The target was a PPOX class F420-dependent oxidoreductase from Chloroflexota.

Target sequence: MAQIDQSDRFAALKKHQYANLFTYRKSGEAVKTPVWFALSGGKAYVMTTGDSGKVKRIRNNGRVLIGPSDQSGNPRGETIDAMARVLGPEEVEVAKEALDRKYGLIKAVFDFFMNVRGTQRAWVEITEAN

Starting minibinder: MSEIFKEVEKIIEKILKEDPEAKKLFEDTPKEVRGMSEEETEKFMSKKSKYLNNPKYSLVLLYAGYRAGVFSEENFEKYDDLLKELLKEIEENQ

Co-folded model of the target and the binder:
Amino acid sequence: MAQIDQSDRFAALKKHQYANLFTYRKSGEAVKTPVWFALSGGKAYVMTTGDSGKVKRIRNNGRVLIGPSDQSGNPRGETIDAMARVLGPEEVEVAKEALDRKYGLIKAVFDFFMNVRGTQRAWVEITEAN
Amino acid sequence: MSEIFKEVEKIIEKILKEDPEAKKLFEDTPKEVRGMSEEETEKFMSKKSKYLNNPKYSLVLLYAGYRAGVFSEENFEKYDDLLKELLKEIEENQ
Repeated sequence: MAQIDQSDRFAALKKHQYANLFTYRKSGEAVKTPVWFALSGGKAYVMTTGDSGKVKRIRNNGRVLIGPSDQSGNPRGETIDAMARVLGPEEVEVAKEALDRKYGLIKAVFDFFMNVRGTQRAWVEITEAN
Repeated sequence: MSEIFKEVEKIIEKILKEDPEAKKLFEDTPKEVRGMSEEETEKFMSKKSKYLNNPKYSLVLLYAGYRAGVFSEENFEKYDDLLKELLKEIEENQ
């Protein structure tokens, strides 16, 4: 097999503002949430709150599905298998930079609202399954 | 009261008088944000993302958070660079 560029795995996401991220409960039930994401270095990065249900689910089970969506979560393309992990403090800069580049002022306003509520942010790295 | 917060209040007063959609957003937001969990707050902000594309409505949302007790004047002072950018863009789009 030719060396497959991991950015090609997520290439279908490039033109989209939003994605649906599917994370799993312990029961195996999938929970769909629309998320902001940004692509960098063949990976996808998601910003969310540290106490969110998706963070808890990812810490328990790193298997996820991700696919492009509109703002309301309506699918805009195929959903793919992936692995997610919550980034540690020394790893978050690449994710922050990628999200800042994509969303700019919109993210700054979102961050204001969330930060002044005292909400800790979590940063999720999404990579090819397996 | 900081200089930036006074400027925000002045601009908000004008916006609410002149823009019925902004007024509705300002009036509805406190009802929606009171008592929200962190996850509910994330969903609320995602739902309002269409307004975040517009500096005027972004400022209205932030000020509504202040009036709902979610934010303080000190919070506005801490984020003065963001507020200055929003005010600049609002002025340029007038």

All structures and outcomes described here were computed, and none was measured in an experiment.

## Trial 1: Glu38 and Phe71

E38Y/F71V left the binder's predicted hold on the target looser than that of the starting design, which remained the baseline. Glu38, in binder helix 3, had rested against target Thr119, near the like charge of Asp51. Phe71, in a binder loop, had covered target Phe113 and Val116. The variant could not be placed reliably, so any charge relief at position 38 could not be separated from the loss of the ring at 71.

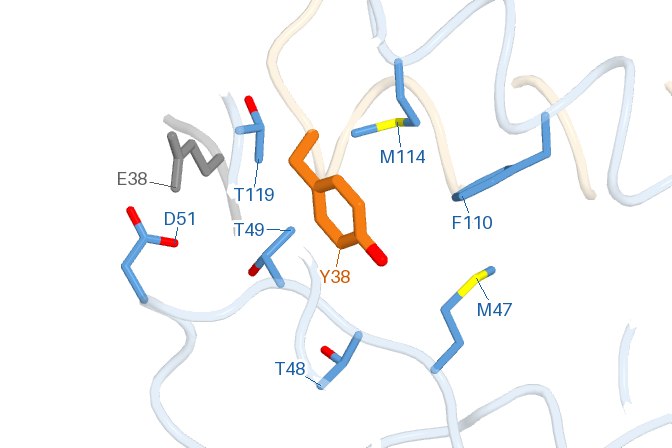
E38Y near target Thr49, Asp51 and Thr119, with the old side chain gray, the new one orange and target residues blue. These views use one predicted model apiece and draw its polar contacts as dashes; only those that persist from model to model count as bonds in the text.

## Trial 2: Phe76

After F76W, the modelled interface was far less stable. Phe76, in binder helix 5, had leaned on target Phe112, and no dependable arrangement emerged with tryptophan. Both residues are aromatic, so the larger size or different shape of the indole may have been the problem.

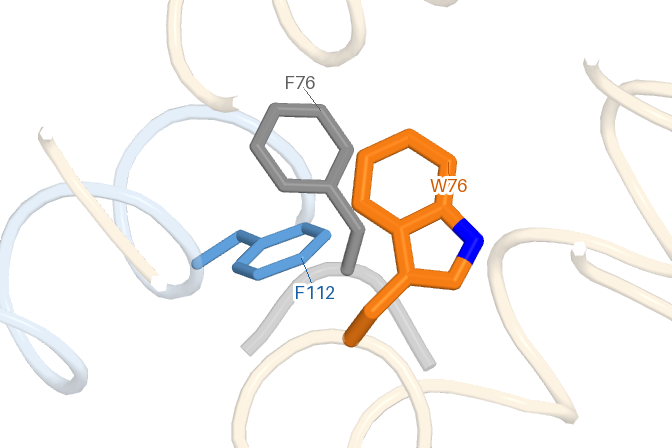
F76W beside target Phe112.

## Trial 3: Ser37 and Phe71

Introduced into the binder, S37V/F71E compromised predicted affinity. The binder's loop residue Ser37 had only grazed target Arg117, whereas Phe71 had lain against the target's nonpolar Phe113 and Val116. Burying a carboxylate there would probably be costly, but the new contacts were uncertain and neither mutation was tested alone.

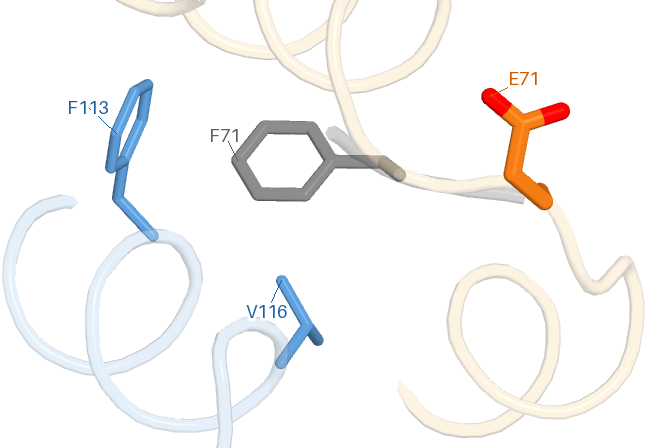
F71E laid onto the baseline pose, with target Phe113 and Val116.

## Trial 4: Glu39 and Asn53

E39L/N53D loosened the computed hold on the target. In binder helix 3, Glu39 had hydrogen-bonded to the backbone of target Gly53, and Asn53 had just reached target Ile106. Leucine's side chain cannot make that bond, and aspartate would put a charge beside a hydrophobic residue. Either could have mattered, though there was no trustworthy model of the variant to check.

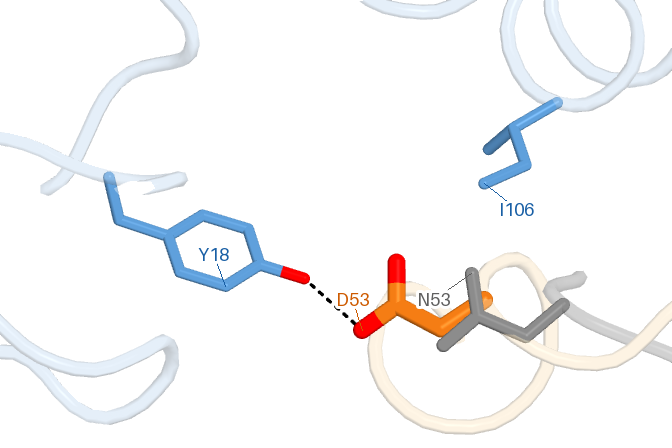
N53D with target Tyr18 and Ile106.

## Trial 5: Ser49 and Leu82

The interface after S49T/L82S was predicted to be much less stable. Ser49, in binder helix 3, had hydrogen-bonded to target Tyr18 and Gln71, while Leu82, in binder helix 5, had nestled against target Ala108, Val109 and Phe112. The variant's placement was unresolved. Losing leucine's nonpolar bulk was one plausible cause, and crowding by threonine's extra methyl group was another.

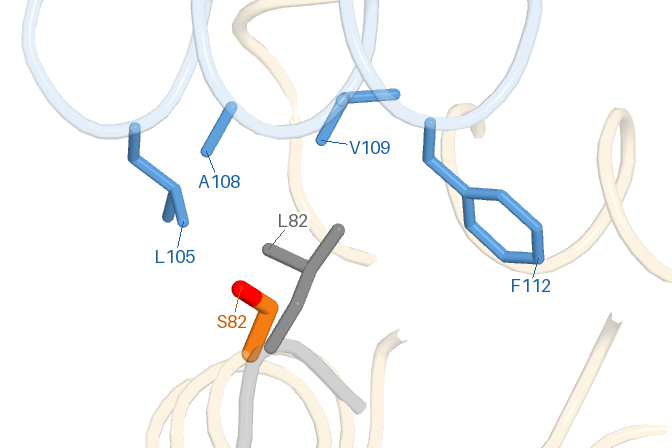
L82S superimposed on the baseline pose, among target Leu105, Ala108, Val109 and Phe112.

## Trial 6: Phe71

On its own, F71L severely compromised predicted affinity. No reliable complex showed whether leucine could still reach target Phe113 and Val116 from the binder loop. Together with the valine and glutamate variants, this suggested that the site needed phenylalanine's broad, flat ring and that hydrophobicity alone was insufficient.

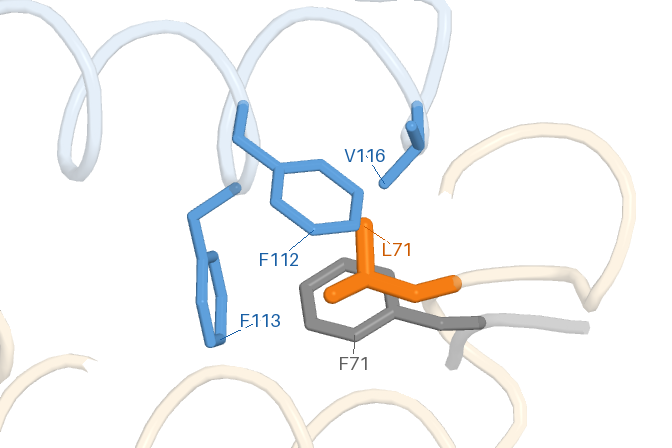
F71L laid onto the baseline pose, facing target Phe112, Phe113 and Val116.

## Trial 7: Glu38 and Glu85

E38Q/E85F left the modelled hold looser than the baseline's. Glutamine removed the binder's negative charge near target Asp51, and phenylalanine replaced a helix 5 glutamate that had touched target Leu105. Both changes looked chemically reasonable. The old contacts did not explain the loss, and the new ones could not be established.

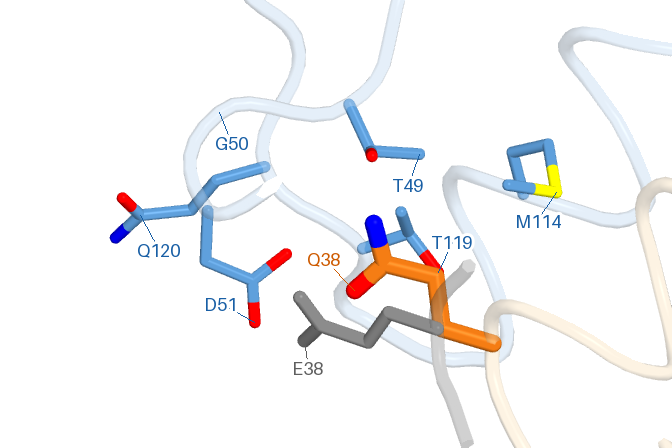
E38Q near target Thr49, Asp51, Met114 and Thr119.

## Trial 8: Val70

With V70I, the computed interface was more stable, and this variant became the baseline. Val70, in a binder loop, had contacted target Arg117. Isoleucine kept that contact and also reached target Phe113, so one extra carbon probably filled spare room while preserving the branched, nonpolar character of the position.

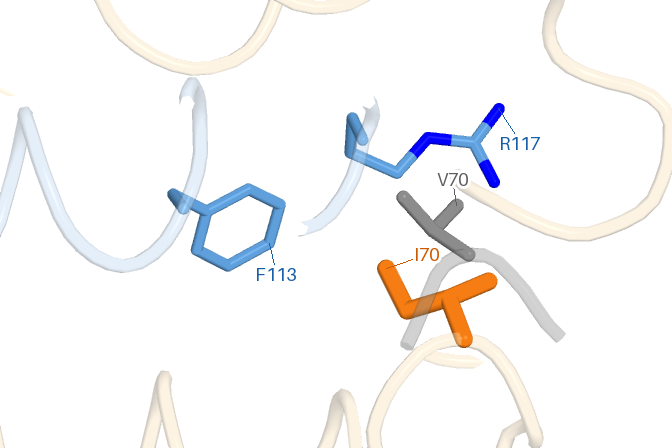
V70I with target Phe113 and Arg117.

## Trial 9: Leu86

Added to the new baseline, L86K sharply reduced predicted affinity. Leu86, in binder helix 5, had sat against target Leu105 and Val109. The lysine variant had no clear binding geometry, but those two hydrocarbon side chains would presumably offer nothing to compensate a partly buried charge.

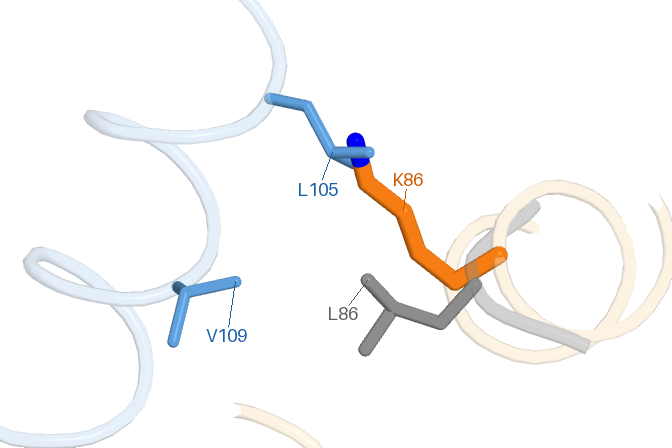
L86K superimposed on the baseline pose, beside target Leu105 and Val109.

## Trial 10: Met45

M45W made the expected hold on the target far looser. Met45, in binder helix 3, had fitted against target Phe110 and Phe113. A flexible methionine can bend around aromatic rings, whereas a rigid tryptophan may have been too bulky, although its actual position remained uncertain.

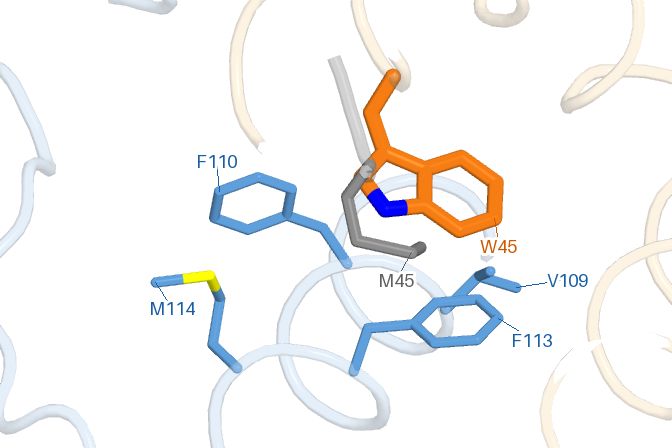
M45W among target Val109, Phe110, Phe113 and Met114.

## Trial 11: Met45 and Tyr79

After M45V/Y79Q, the predicted interface was much less stable. Valine shortened the binder side chain that had reached target Phe110 and Phe113, and it is also less suited to a helix. Glutamine replaced Tyr79 of binder helix 5, which had pressed on target Phe112 and hydrogen-bonded to Asn115. Packing may have suffered at both sites, but no credible pose was available to confirm it.

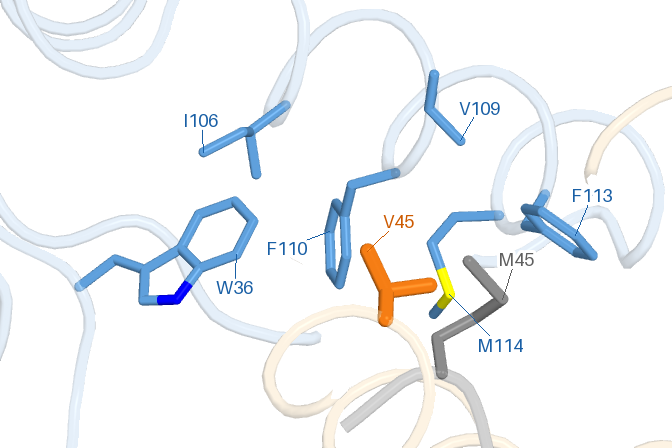
M45V with target Trp36, Val109, Phe110 and Phe113.

## Trial 12: Ser46

S46I improved predicted affinity and was carried forward. Ser46, in binder helix 3, had made no consistent contact, whereas isoleucine met target Tyr18, Pro34, Val35 and Trp36. Covering this largely nonpolar patch was the likely source of the gain.

Elsewhere, binder Glu38 gained a hydrogen bond to target Thr119, and binder Glu39 and Glu42 reached target Ser52 and Phe110, respectively. Binder Phe44 and Ser58 lost their respective contacts with target Phe113 and Val109, and binder Ser49 lost its bond to target Gln71.

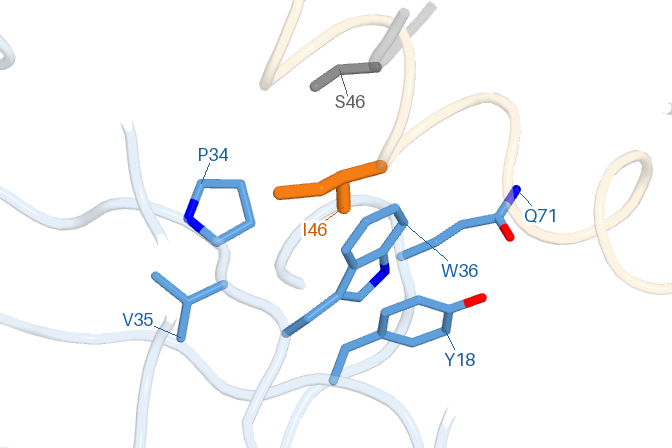
S46I with target Tyr18, Pro34, Val35, Trp36 and Gln71.

## Trial 13: Glu38

E38D tightened the modelled hold and joined the baseline. Like the glutamate before it, binder Asp38 touched and hydrogen-bonded to target Thr119, but it also contacted target Thr49 and formed a salt bridge with Arg117. Binder Met45 additionally reached target Trp36. The shorter side chain apparently positioned its carboxylate well enough to outweigh the nearby negative charge of target Asp51.

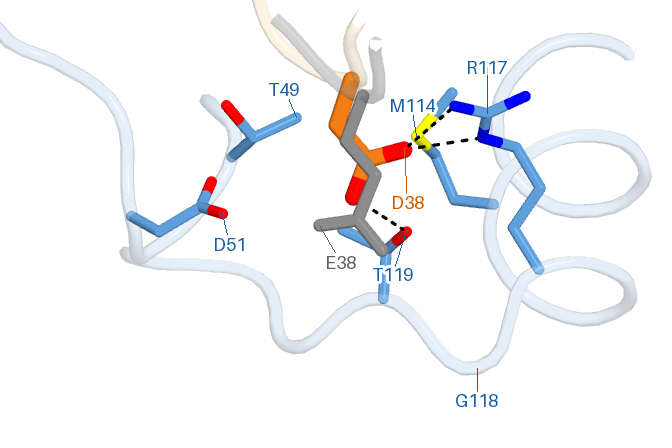
E38D among target Thr49, Asp51, Arg117 and Thr119.

## Trial 14: Lys50 and Leu61

The interface after K50N/L61I was computed to be more stable, and both mutations were kept. Lys50, in binder helix 3, had only brushed target Tyr18 and Gln71, while asparagine settled against Gln71 and hydrogen-bonded to it. In binder helix 4, isoleucine turned Leu61's marginal contact with target Phe113 into proper packing. Either closer fit could have produced the gain.

Binder Ser37 also gained a backbone hydrogen bond to target Arg117, binder Thr41 regained contact with target Phe113, and binder Leu82 lost contact with target Ala108.

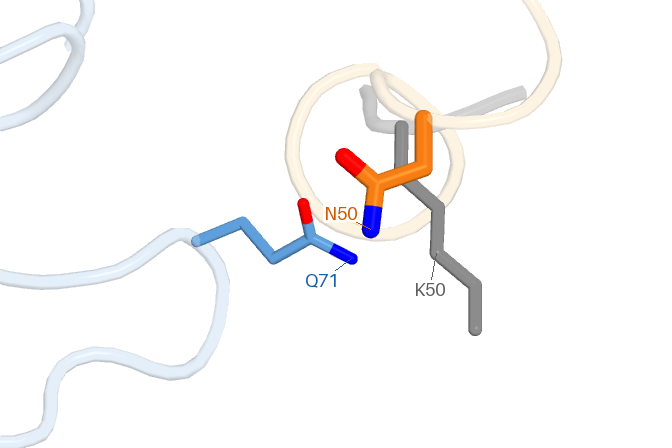
K50N beside target Gln71.

## Trial 15: Thr41 and Leu82

Introduced together, T41I/L82F improved expected affinity and entered the baseline. In binder helix 3, Ile41 kept threonine's contacts with target Met114 and Arg117 but not Phe113. In binder helix 5, Phe82 retained target Val109 and Phe112 and recovered Ala108. Both added nonpolar bulk against the target helix, which may have helped, but their contributions were not isolated.

Binder Lys43 and Ile70 picked up contacts with target Pro34 and Arg117, respectively. The backbone bond from binder Ser37 disappeared, as did the contact between binder Phe76 and target Phe112.

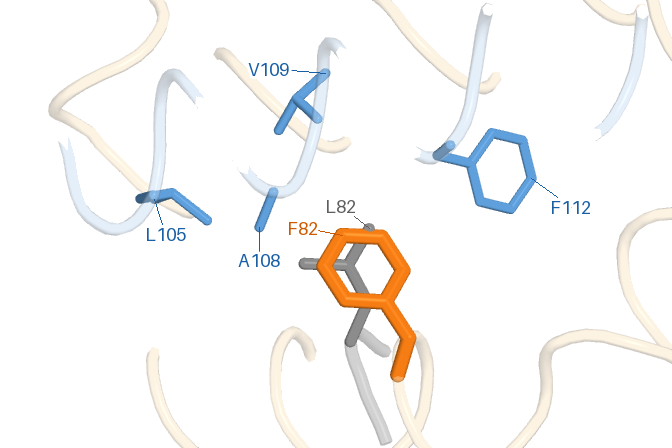
L82F facing target Leu105, Ala108, Val109 and Phe112.

## Trial 16: Ile46

I46K left the predicted hold looser and was not retained. Binder Lys46 still lay along target Pro34, Val35 and Trp36, as isoleucine had, but brought a positive charge close to target Lys54. Repulsion and a poorer match to the nonpolar patch were plausible causes. Binder Lys43 also lost target Pro34, and binder Phe82 exchanged target Val109 for Leu105.

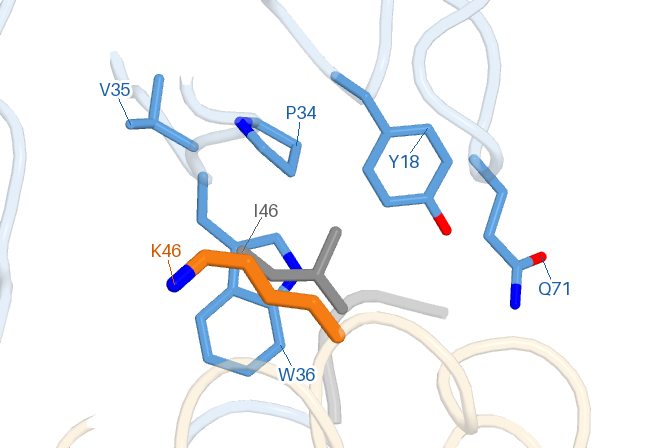
I46K with target Tyr18, Pro34, Val35 and Trp36.

## The best design

The best design came from trial 15 and carried E38D/T41I/S46I/K50N/L61I/V70I/L82F. It was predicted to bind far better than the starting design, and its interface was modelled with confidence.

Final sequence: MSEIFKEVEKIIEKILKEDPEAKKLFEDTPKEVRGMSDEEIEKFMIKKSNYLNNPKYSLVILYAGYRAGIFSEENFEKYDDFLKELLKEIEENQ

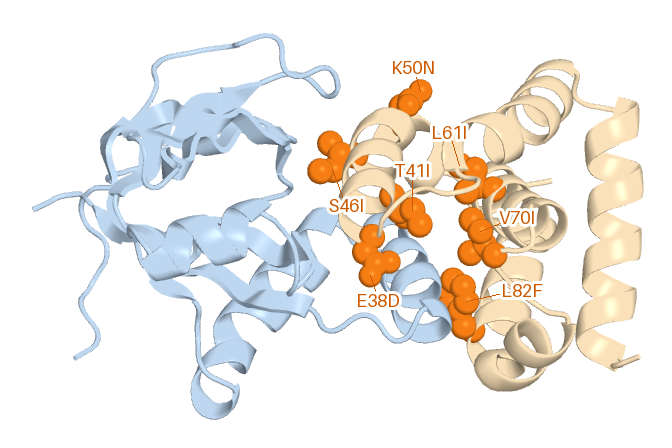
The whole final complex, with the target pale blue, the binder pale orange and side chains that differ from the start as orange spheres.

## What the predictions favored

The predictions favored broad nonpolar coverage of the target helix running from Leu105 to Arg117. On the binder, that meant flexible methionine at 45, isoleucine at 70, phenylalanine at 71 and leucine at 86, supported by Leu52, Leu62 and Tyr79. Binder Ile41, Ile61 and Phe82 lined the same helix, although each arrived in a double mutation. A second hydrophobic patch, at target Pro34, Val35 and Trp36, favored isoleucine at binder position 46 over serine or lysine.

Around this core, the preferred design used well-placed polar groups. Binder Asp38 paired with target Arg117 and Thr119, binder Glu39 with the backbone of target Gly53, and binder Glu42, which was never varied, with target Thr48 and Lys54. Binder Ser49 and Asn50 hydrogen-bonded to target Trp36 and Gln71, respectively.

The clearest things to avoid in the binder were lysine at 46 or 86, tryptophan at 45 or 76, and loss of the ring at 71. Replacing the acids at 38, 39 or 85 with neutral residues, or shrinking 45, 79 or 82, was also disfavored, but that evidence came only from paired mutations.